Side-chain replacements in a nanobody against a Big-1 domain-containing protein

The target was a Big-1 domain-containing protein from Heliobacteriaceae.

Target sequence: MYSQDYIIEDIYVYKVEKDRDSIFSKSFVGMTVKIVVTGAKTDLNMGEVLPIQVEYRDWQDNPLPDIVTPVFVTVKHSGDEPATLTLTPTDGKAEFDFISNAKGAFSINFASVELGCDSAVFNVEVK

Starting nanobody, numbered sequentially along the chain: QVQLVESGGGLVQAGGSLRLSCAASRRLSEINYMAWFRQAPGKEREFVAKIEIGSGRTTYGDSVKGRFTISRDNAEYLVYLQMDSLKPEDTAVYYCAALRVTPGRNRITFNDYWGQGTQVTVSS

Computed backbone of the complex, before any changes:
Amino acid sequence: MYSQDYIIEDIYVYKVEKDRDSIFSKSFVGMTVKIVVTGAKTDLNMGEVLPIQVEYRDWQDNPLPDIVTPVFVTVKHSGDEPATLTLTPTDGKAEFDFISNAKGAFSINFASVELGCDSAVFNVEVK
Amino acid sequence: QVQLVESGGGLVQAGGSLRLSCAASRRLSEINYMAWFRQAPGKEREFVAKIEIGSGRTTYGDSVKGRFTISRDNAEYLVYLQMDSLKPEDTAVYYCAALRVTPGRNRITFNDYWGQGTQVTVSS
Repeated sequence: MYSQDYIIEDIYVYKVEKDRDSIFSKSFVGMTVKIVVTGAKTDLNMGEVLPIQVEYRDWQDNPLPDIVTPVFVTVKHSGDEPATLTLTPTDGKAEFDFISNAKGAFSINFASVELGCDSAVFNVEVK
Repeated sequence: QVQLVESGGGLVQAGGSLRLSCAASRRLSEINYMAWFRQAPGKEREFVAKIEIGSGRTTYGDSVKGRFTISRDNAEYLVYLQMDSLKPEDTAVYYCAALRVTPGRNRITFNDYWGQGTQVTVSS
């Protein structure tokens, strides 16, 4: 009798297929924690404040309010040396404001080195 | 607030050299990078050279690569543009620009600053 289930090894989630108690296939589905970014835009005016919310969620999009691991923000202007800061989440969430009076392309990255989950990144053009 | 003042412009013969200076009103350690741009009459502003203050890494526009050198003064207040092997096509108003990046509590702010420009004229 074949069945499907999910197993977690460290931070990795796998889908398994079983024949009775014997596993015969194992496929990566995602990580137990992901960084979710809301409030991103592709275009912004000079001097306009871009408020961004960063949240930890599980692979099924459930909030993870107990995770307070720091989020590292890295902002690059036109590929230049990045500016960085650290966000400390409260209830699994953190807020970040981006403002530029300089025009051009920016790349904004959110990473959690300690958790080892995938980073979240978006690009914005300041006009 | 950062104020930038260019100096060192003037008239020079083709094949000659000039050194431009840009004085910043704040220590260079408060500025992320500084750059030179130029604009000839009737043309768009053109990137010339950039120096990242922290790393010292430099980048040059294709039309000046190998002839111009951007550098900074160890006194932390001056950035230079050494211009060698000058051509009449280098005639322009040269502008100094700076980018200041200010991280705050849960905030990063980018500001750019521009000088008023200095005229460089290269005669045949």

Every structure and binding effect described here was predicted by computation rather than measured.

Step 1. The predicted outcome for I108L with D112Q, against the starting nanobody, was a gain. In CDR3, Leu108 kept isoleucine's packing against target Ala83, Leu85 and Phe96 and also reached Val75. Leucine branches farther from the backbone, which may have suited this hydrophobic patch. Binder Gln112 lay against target Ala102, as aspartate had. Neither replacement was tested alone, and both were carried into the reference, the best design so far.

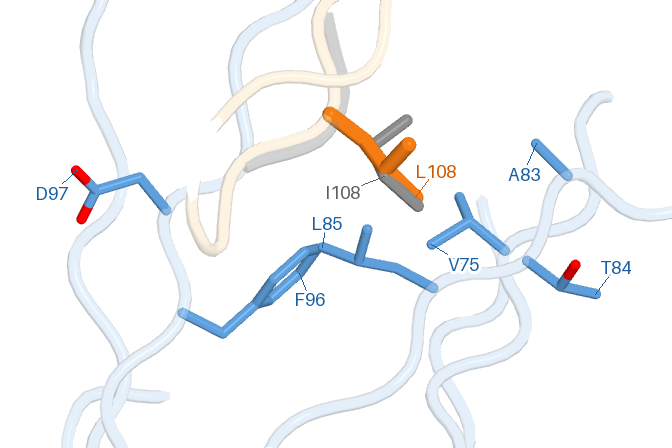
I108L beside target Val75, Ala83, Leu85 and Phe96, with the old side chain gray, the new one orange and target residues blue. In every panel, a dashed line is a polar contact in that particular model; a bond that most other predictions lack is treated as absent in the text.

Step 2. The Y33Q, S55Y, N106W and Q112T variant was expected to bind far more weakly than the reference. Binder Tyr33 and Ser55 had hydrogen-bonded to target His77 and Glu81 respectively, while binder Asn106 had rested on target Leu87 and Gln112 on Ala102. The variant could not be placed reliably. Large aromatics may have fitted poorly where small polar residues had been, but the cause remained open.

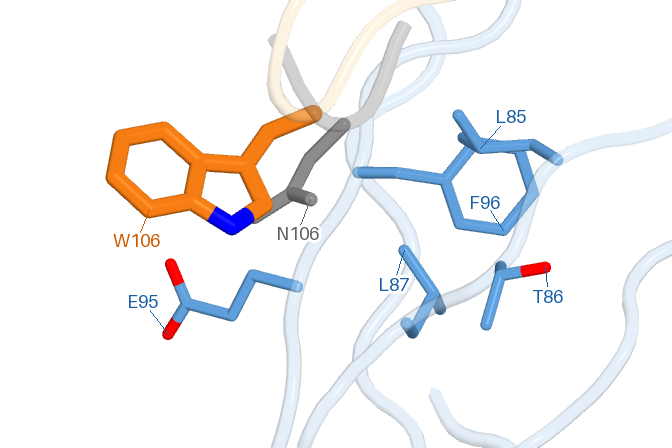
N106W near target Leu85, Leu87 and Glu95.

Step 3. With N32K, Y33L, E52R and G104D, the modelled complex was tighter than the reference. In CDR2, Glu52 had sat beside the like charges of target Asp80 and Glu81, whereas Arg52 formed a salt bridge with Asp80. In CDR1, Lys32 gained a hydrogen bond to the backbone of target Pro82, while Leu33 gave up the bond to target His77 and only grazed Asp80. Binder Asp104 made no lasting contact, and Asn106 picked up a hydrogen bond to the backbone of target Glu95. Turning repulsion into attraction was a plausible explanation, though not an isolated one. All four replacements entered the reference.

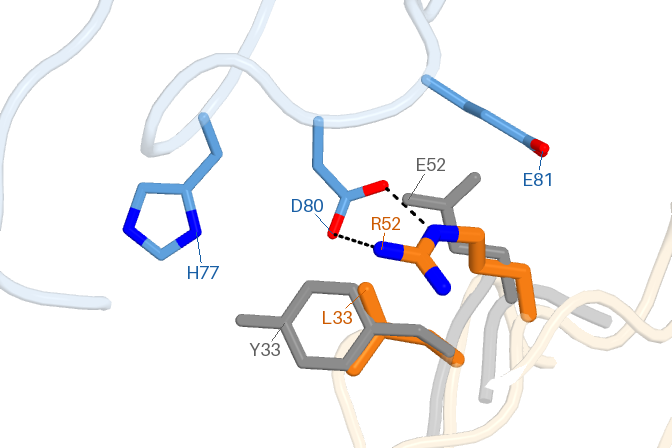
E52R and Y33L with target His77, Asp80 and Glu81.

Step 4. Predicted binding after R57L and R105I was weaker. Arg57 in CDR2 had formed a salt bridge with target Glu81, and Arg105 in CDR3 had only brushed target Leu85. Neither new side chain held a contact, and binder Asn106 lost its bond to the target's Glu95 backbone. Removing positive charge beside the acidic loop probably contributed.

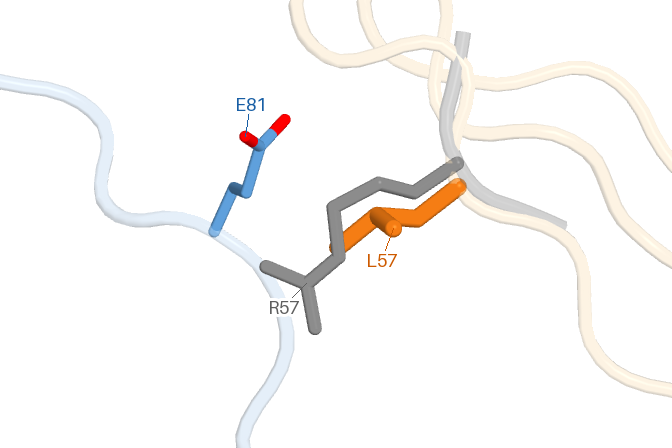
R57L beside target Glu81.

Step 5. For L99H with L108W, the computed result was a large loss against the reference. Binder His99 hydrogen-bonded to target Asp80, where leucine had only skimmed His77 and Ala102. Binder Trp108 kept leucine's contacts and added target Phe98. However, the binder lost the Arg52 salt bridge to Asp80 and the Lys32 bond to Pro82, and its Phe110 traded target Val75 for His77 and Ala102. The new contacts may have come at the price of disturbing better ones.

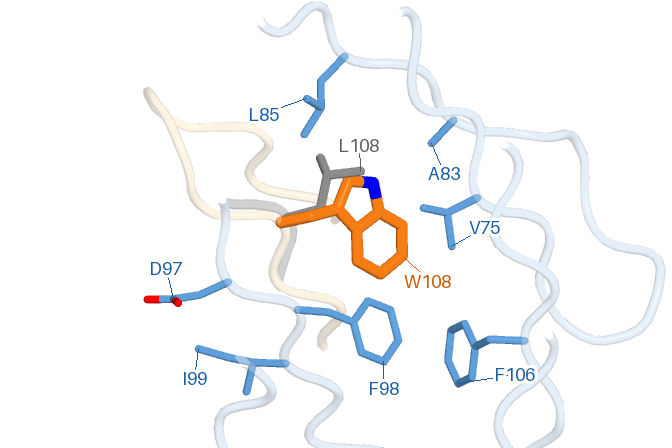
L108W among target Val75, Ala83, Leu85 and Phe98.

Step 6. For R52I, R105L, R107L and L108S, expected binding fell far below that of the reference. No dependable complex emerged. The replacements removed the charges that had paired binder Arg52 with target Asp80 and binder Arg107 with target Asp97. They also left a small, polar serine where Leu108 had covered the hydrophobic patch. Any of these could have mattered.

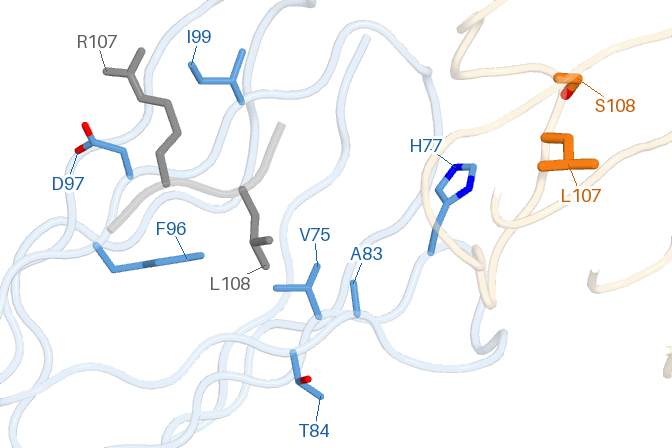
L108S and R107L, laid onto the earlier design's pose, near target Val75, Phe96, Asp97 and Ile99.

Step 7. The variant carrying K32Y, L108I, F110P and Q112L was predicted to bind much less tightly than the reference, and its position on the target was uncertain. Binder Phe110 had nestled among target Val75, Ala83, Phe98, Ser100 and Phe106, with backbone hydrogen bonds to Ile99 and Asn101. Proline has neither an aromatic ring nor a backbone NH, which made it the leading suspect among the four.

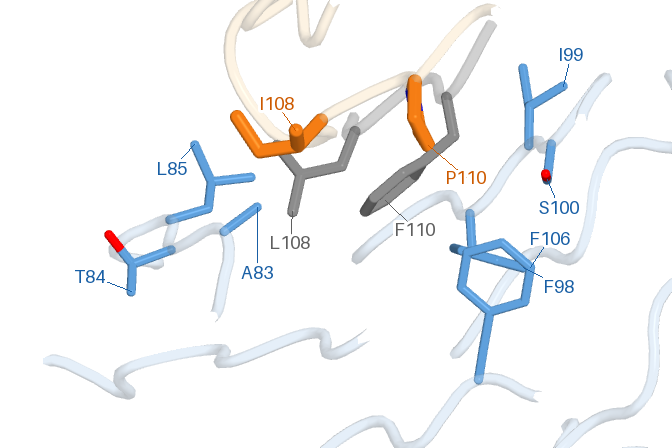
L108I and F110P, overlaid on the earlier design's pose, with target Leu85, Phe98, Ile99 and Phe106.

Step 8. After R52S, S55A, N106F and L108F, computed binding was far weaker, with no trustworthy arrangement of the two chains. Binder Ser52 lacked the charge that had paired with target Asp80, and Ala55 lacked the hydroxyl that had bonded to Glu81. In CDR3, Phe106 could not repeat asparagine's side-chain bond to target Glu95, and Phe108 may have been too bulky for leucine's place.

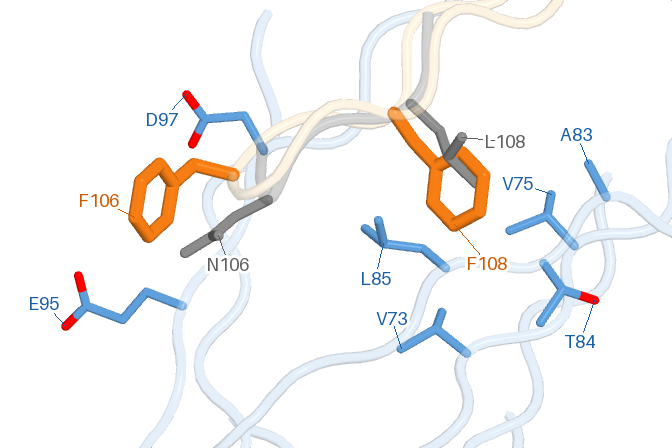
L108F and N106F near target Val75, Ala83, Leu85 and Glu95.

Step 9. The predicted outcome for L33V with N106S was a wash, so the reference stayed. Binder Val33 grazed target Asp80 as leucine had. Binder Ser106 lost the packing on target Leu87 and Glu95 but kept the hydrogen bonds to the Glu95 and Asp97 backbones, suggesting that a small polar residue could suffice. Binder Lys32 and Arg52 gained interactions with target Glu81, which may have offset the lost packing.

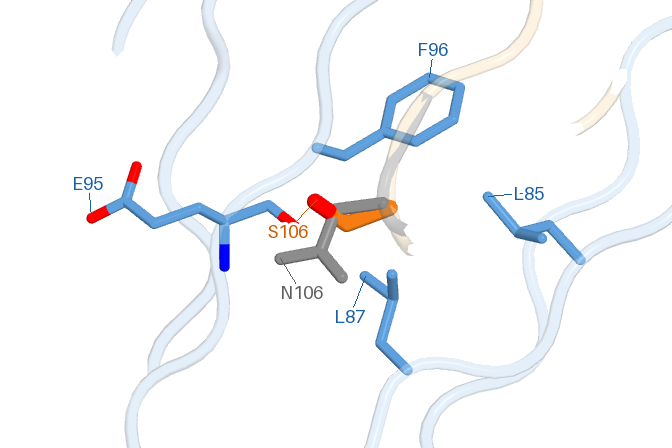
N106S beside target Leu87 and Glu95.

Step 10. The K50Y and F110Q variant was expected to bind far more weakly than the reference. Lys50 in CDR2 had formed a salt bridge with target Asp80, which neutral tyrosine could not reproduce. Glutamine at binder position 110 offered a polar amide where a ring had met target Val75, Phe98 and Phe106. Both were plausible causes, but the model was too uncertain to show new contacts.

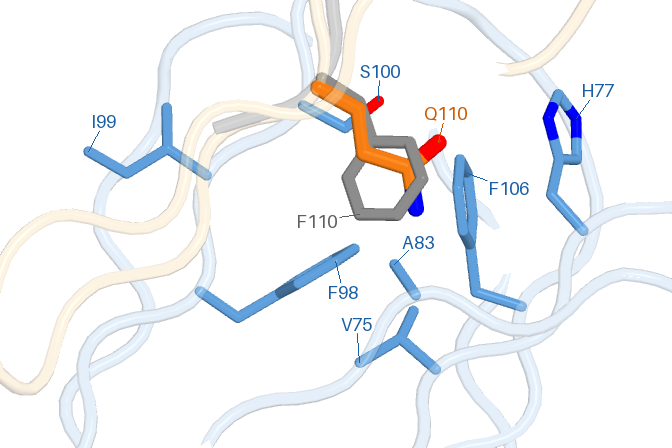
F110Q with target Val75, Phe98, Ser100 and Phe106.

Step 11. With R52H and L99Y, the modelled complex was less tight than the reference. Binder His52 lay against target Asp80 and Glu81 but made no salt bridge, as expected of a mostly neutral side chain. Tyr99 in CDR3 gained a hydrogen bond to target His77 and packed against His77 and Ala102. Those additions apparently did not make up for the missing charge.

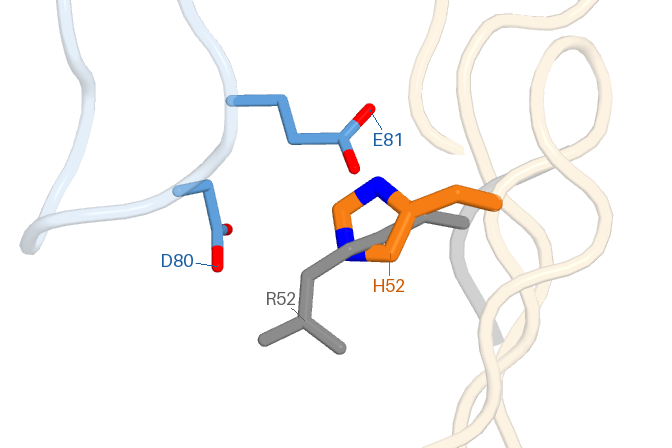
R52H beside target Asp80 and Glu81.

Step 12. Predicted binding after I53M and T109R was stronger. Binder position 53 had no persistent target contact before or after, and Arg109 rested on target Ile99 as threonine had, so the local contacts did not explain the gain. Elsewhere, binder Lys32 bonded to the target's Glu81 backbone, Arg107 reached target Val49, and Asn111 packed against target Asn101. A small shift in fit, or extra positive charge facing an acidic target, may have helped. Both replacements joined the reference.

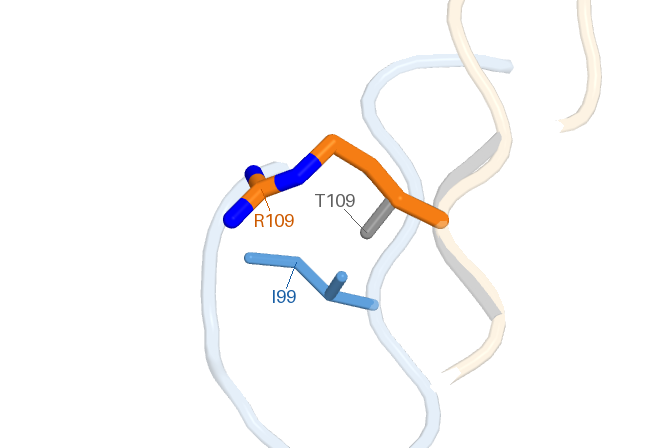
T109R beside target Ile99.

Step 13. For R105K with N106P, the computed outcome against the reference was a large loss, and no reliable complex formed in the model. Binder Arg105 had made only glancing contact with target Leu85, and lysine kept its charge. Binder Asn106 had bonded to the target's Glu95 backbone and paired its own backbone with Asp97. Proline seemed the likelier cause, since it restricts the backbone and cannot donate a hydrogen bond.

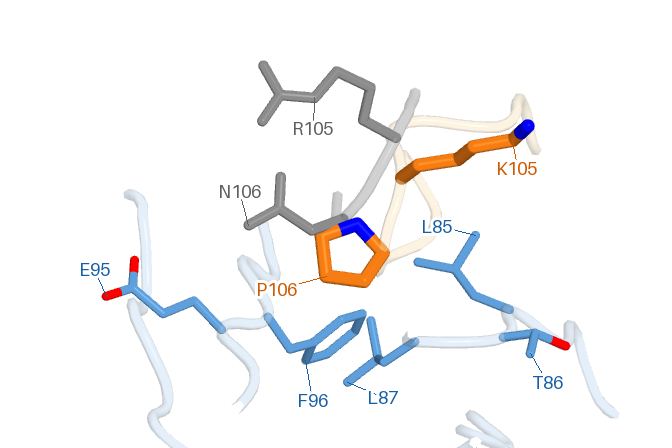
N106P and R105K, laid onto the earlier design's pose, near target Leu85, Leu87 and Glu95.

Step 14. For the R105P and Q112F variant, expected binding was far weaker than the reference's. Binder Gln112 had lain against target Ala102 and hydrogen-bonded through its backbone to Asn101, while Arg105 had hardly touched the target. These modest contacts did not explain so large a drop, and the variant's placement was unresolved. Proline may have distorted CDR3, or phenylalanine may have fitted poorly.

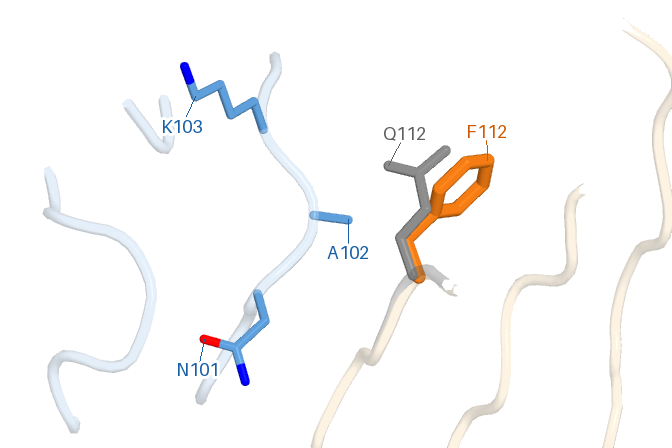
Q112F with target Asn101, Ala102 and Lys103.

Step 15. The R57L and L108I variant was predicted to hold the target much less tightly than the reference. Binder Leu57 again lacked the salt bridge to target Glu81. Binder Ile108 kept its backbone bonds but no longer reached target Val75, and Arg107 lost contact with target Val49. Together with steps 1 and 4, this pointed toward arginine at 57 and leucine at 108, without separating their contributions.

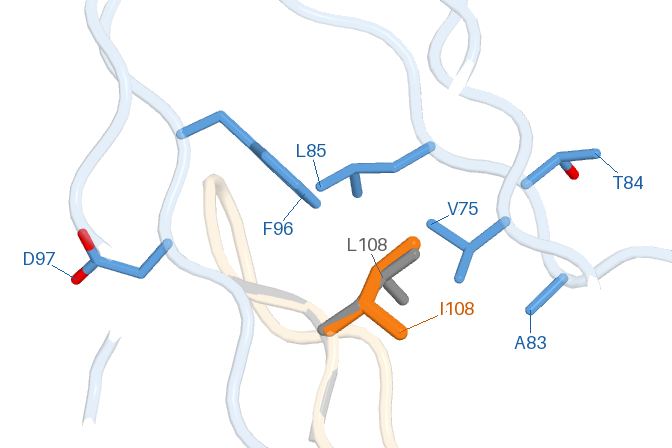
L108I among target Val75, Ala83, Leu85 and Phe96.

Step 16. Modelled binding after R52D and Q112K was weaker. Binder Asp52 gave up the salt bridge to target Asp80 and put a negative charge close to Glu81, much as the original glutamate had. Binder Lys112 stayed against target Ala102 but lost the backbone bond to Asn101, and Leu108 slipped off target Ala83. Repulsion at position 52 was a reasonable reading, consistent with step 3.

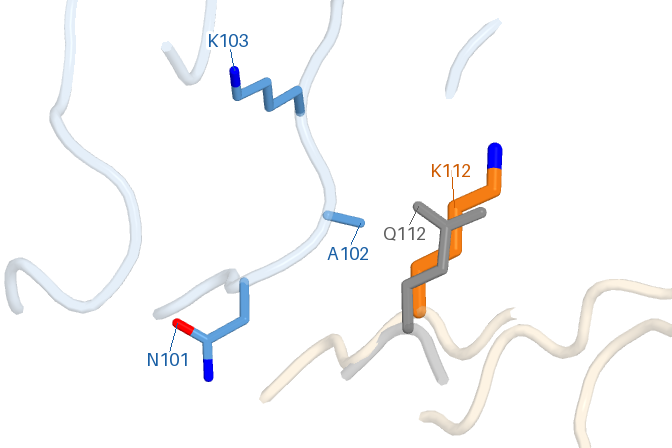
Q112K beside target Asn101, Ala102 and Lys103.

Step 17. The predicted result for R107K with F110Q was a large loss against the reference, leaving no credible binding geometry. Binder Arg107 had lain across target Val49, Asp97 and Ile99 and formed a salt bridge with Asp97. Lysine preserved the charge, though not the shape. Losing the Phe110 ring seemed more serious, as F110Q had also featured in the large loss of step 10, but it was never tried alone.

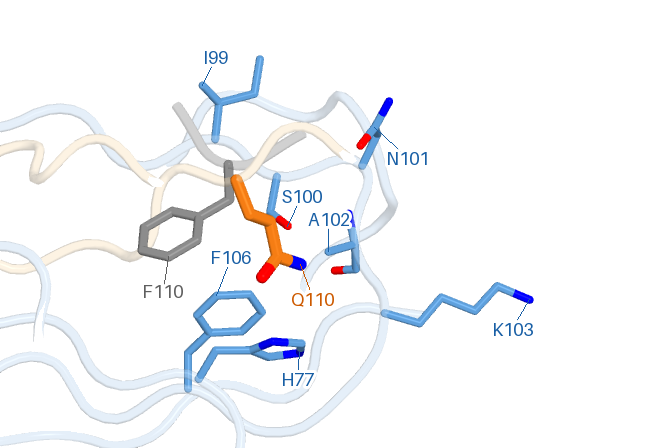
F110Q, overlaid on the earlier design's pose, near target His77, Ser100 and Phe106.

The best design overall was the one from step 12, carrying N32K, Y33L, E52R, I53M, G104D, I108L, T109R and D112Q. Its predicted binding was far better than that of the start, and its interface was modelled with confidence.

Final sequence: QVQLVESGGGLVQAGGSLRLSCAASRRLSEIKLMAWFRQAPGKEREFVAKIRMGSGRTTYGDSVKGRFTISRDNAEYLVYLQMDSLKPEDTAVYYCAALRVTPDRNRLRFNQYWGQGTQVTVSS

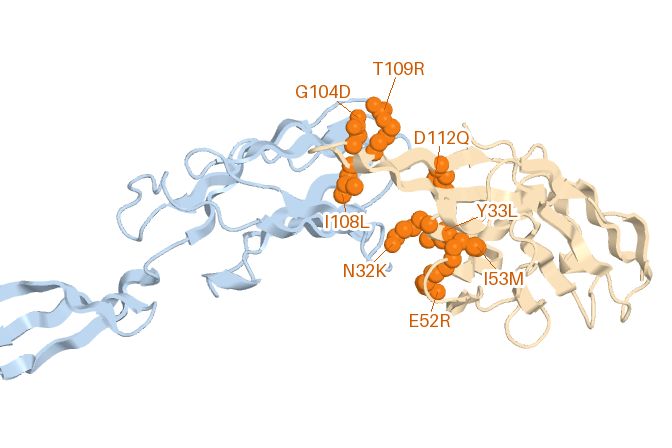
The whole final complex, with the target pale blue, the binder pale orange and side chains that differ from the start as orange spheres.

The predictions favored a CDR3 that ran alongside the target, with binder residues 106, 108 and 110 making backbone hydrogen bonds to target Asp97, Ile99 and Asn101. On that scaffold, they favored leucine at 108 against target Val75, Ala83, Leu85 and Phe96, and phenylalanine at 110 against target Val75, Phe98 and Phe106. A small polar residue, asparagine or serine, suited position 106, and arginine at 107 paired with target Asp97. Binder Arg109 and Gln112 arrived with gains, though their separate contributions were unknown.

The predictions also favored positive charges and hydrogen-bond donors around the target's Asp80 to Pro82 loop. Binder Lys50 and Arg52 met Asp80, Ser55 and Arg57 met Glu81, and Lys32 bonded to the loop's backbone.

Since replacements always came in groups, the things to avoid were inferred from combinations. In the binder, these were acidic or neutral residues at 52, loss of charge at 50 or 57, aromatics at 106, proline at 105, 106 or 110, and any of the tested departures from Leu108 or Phe110.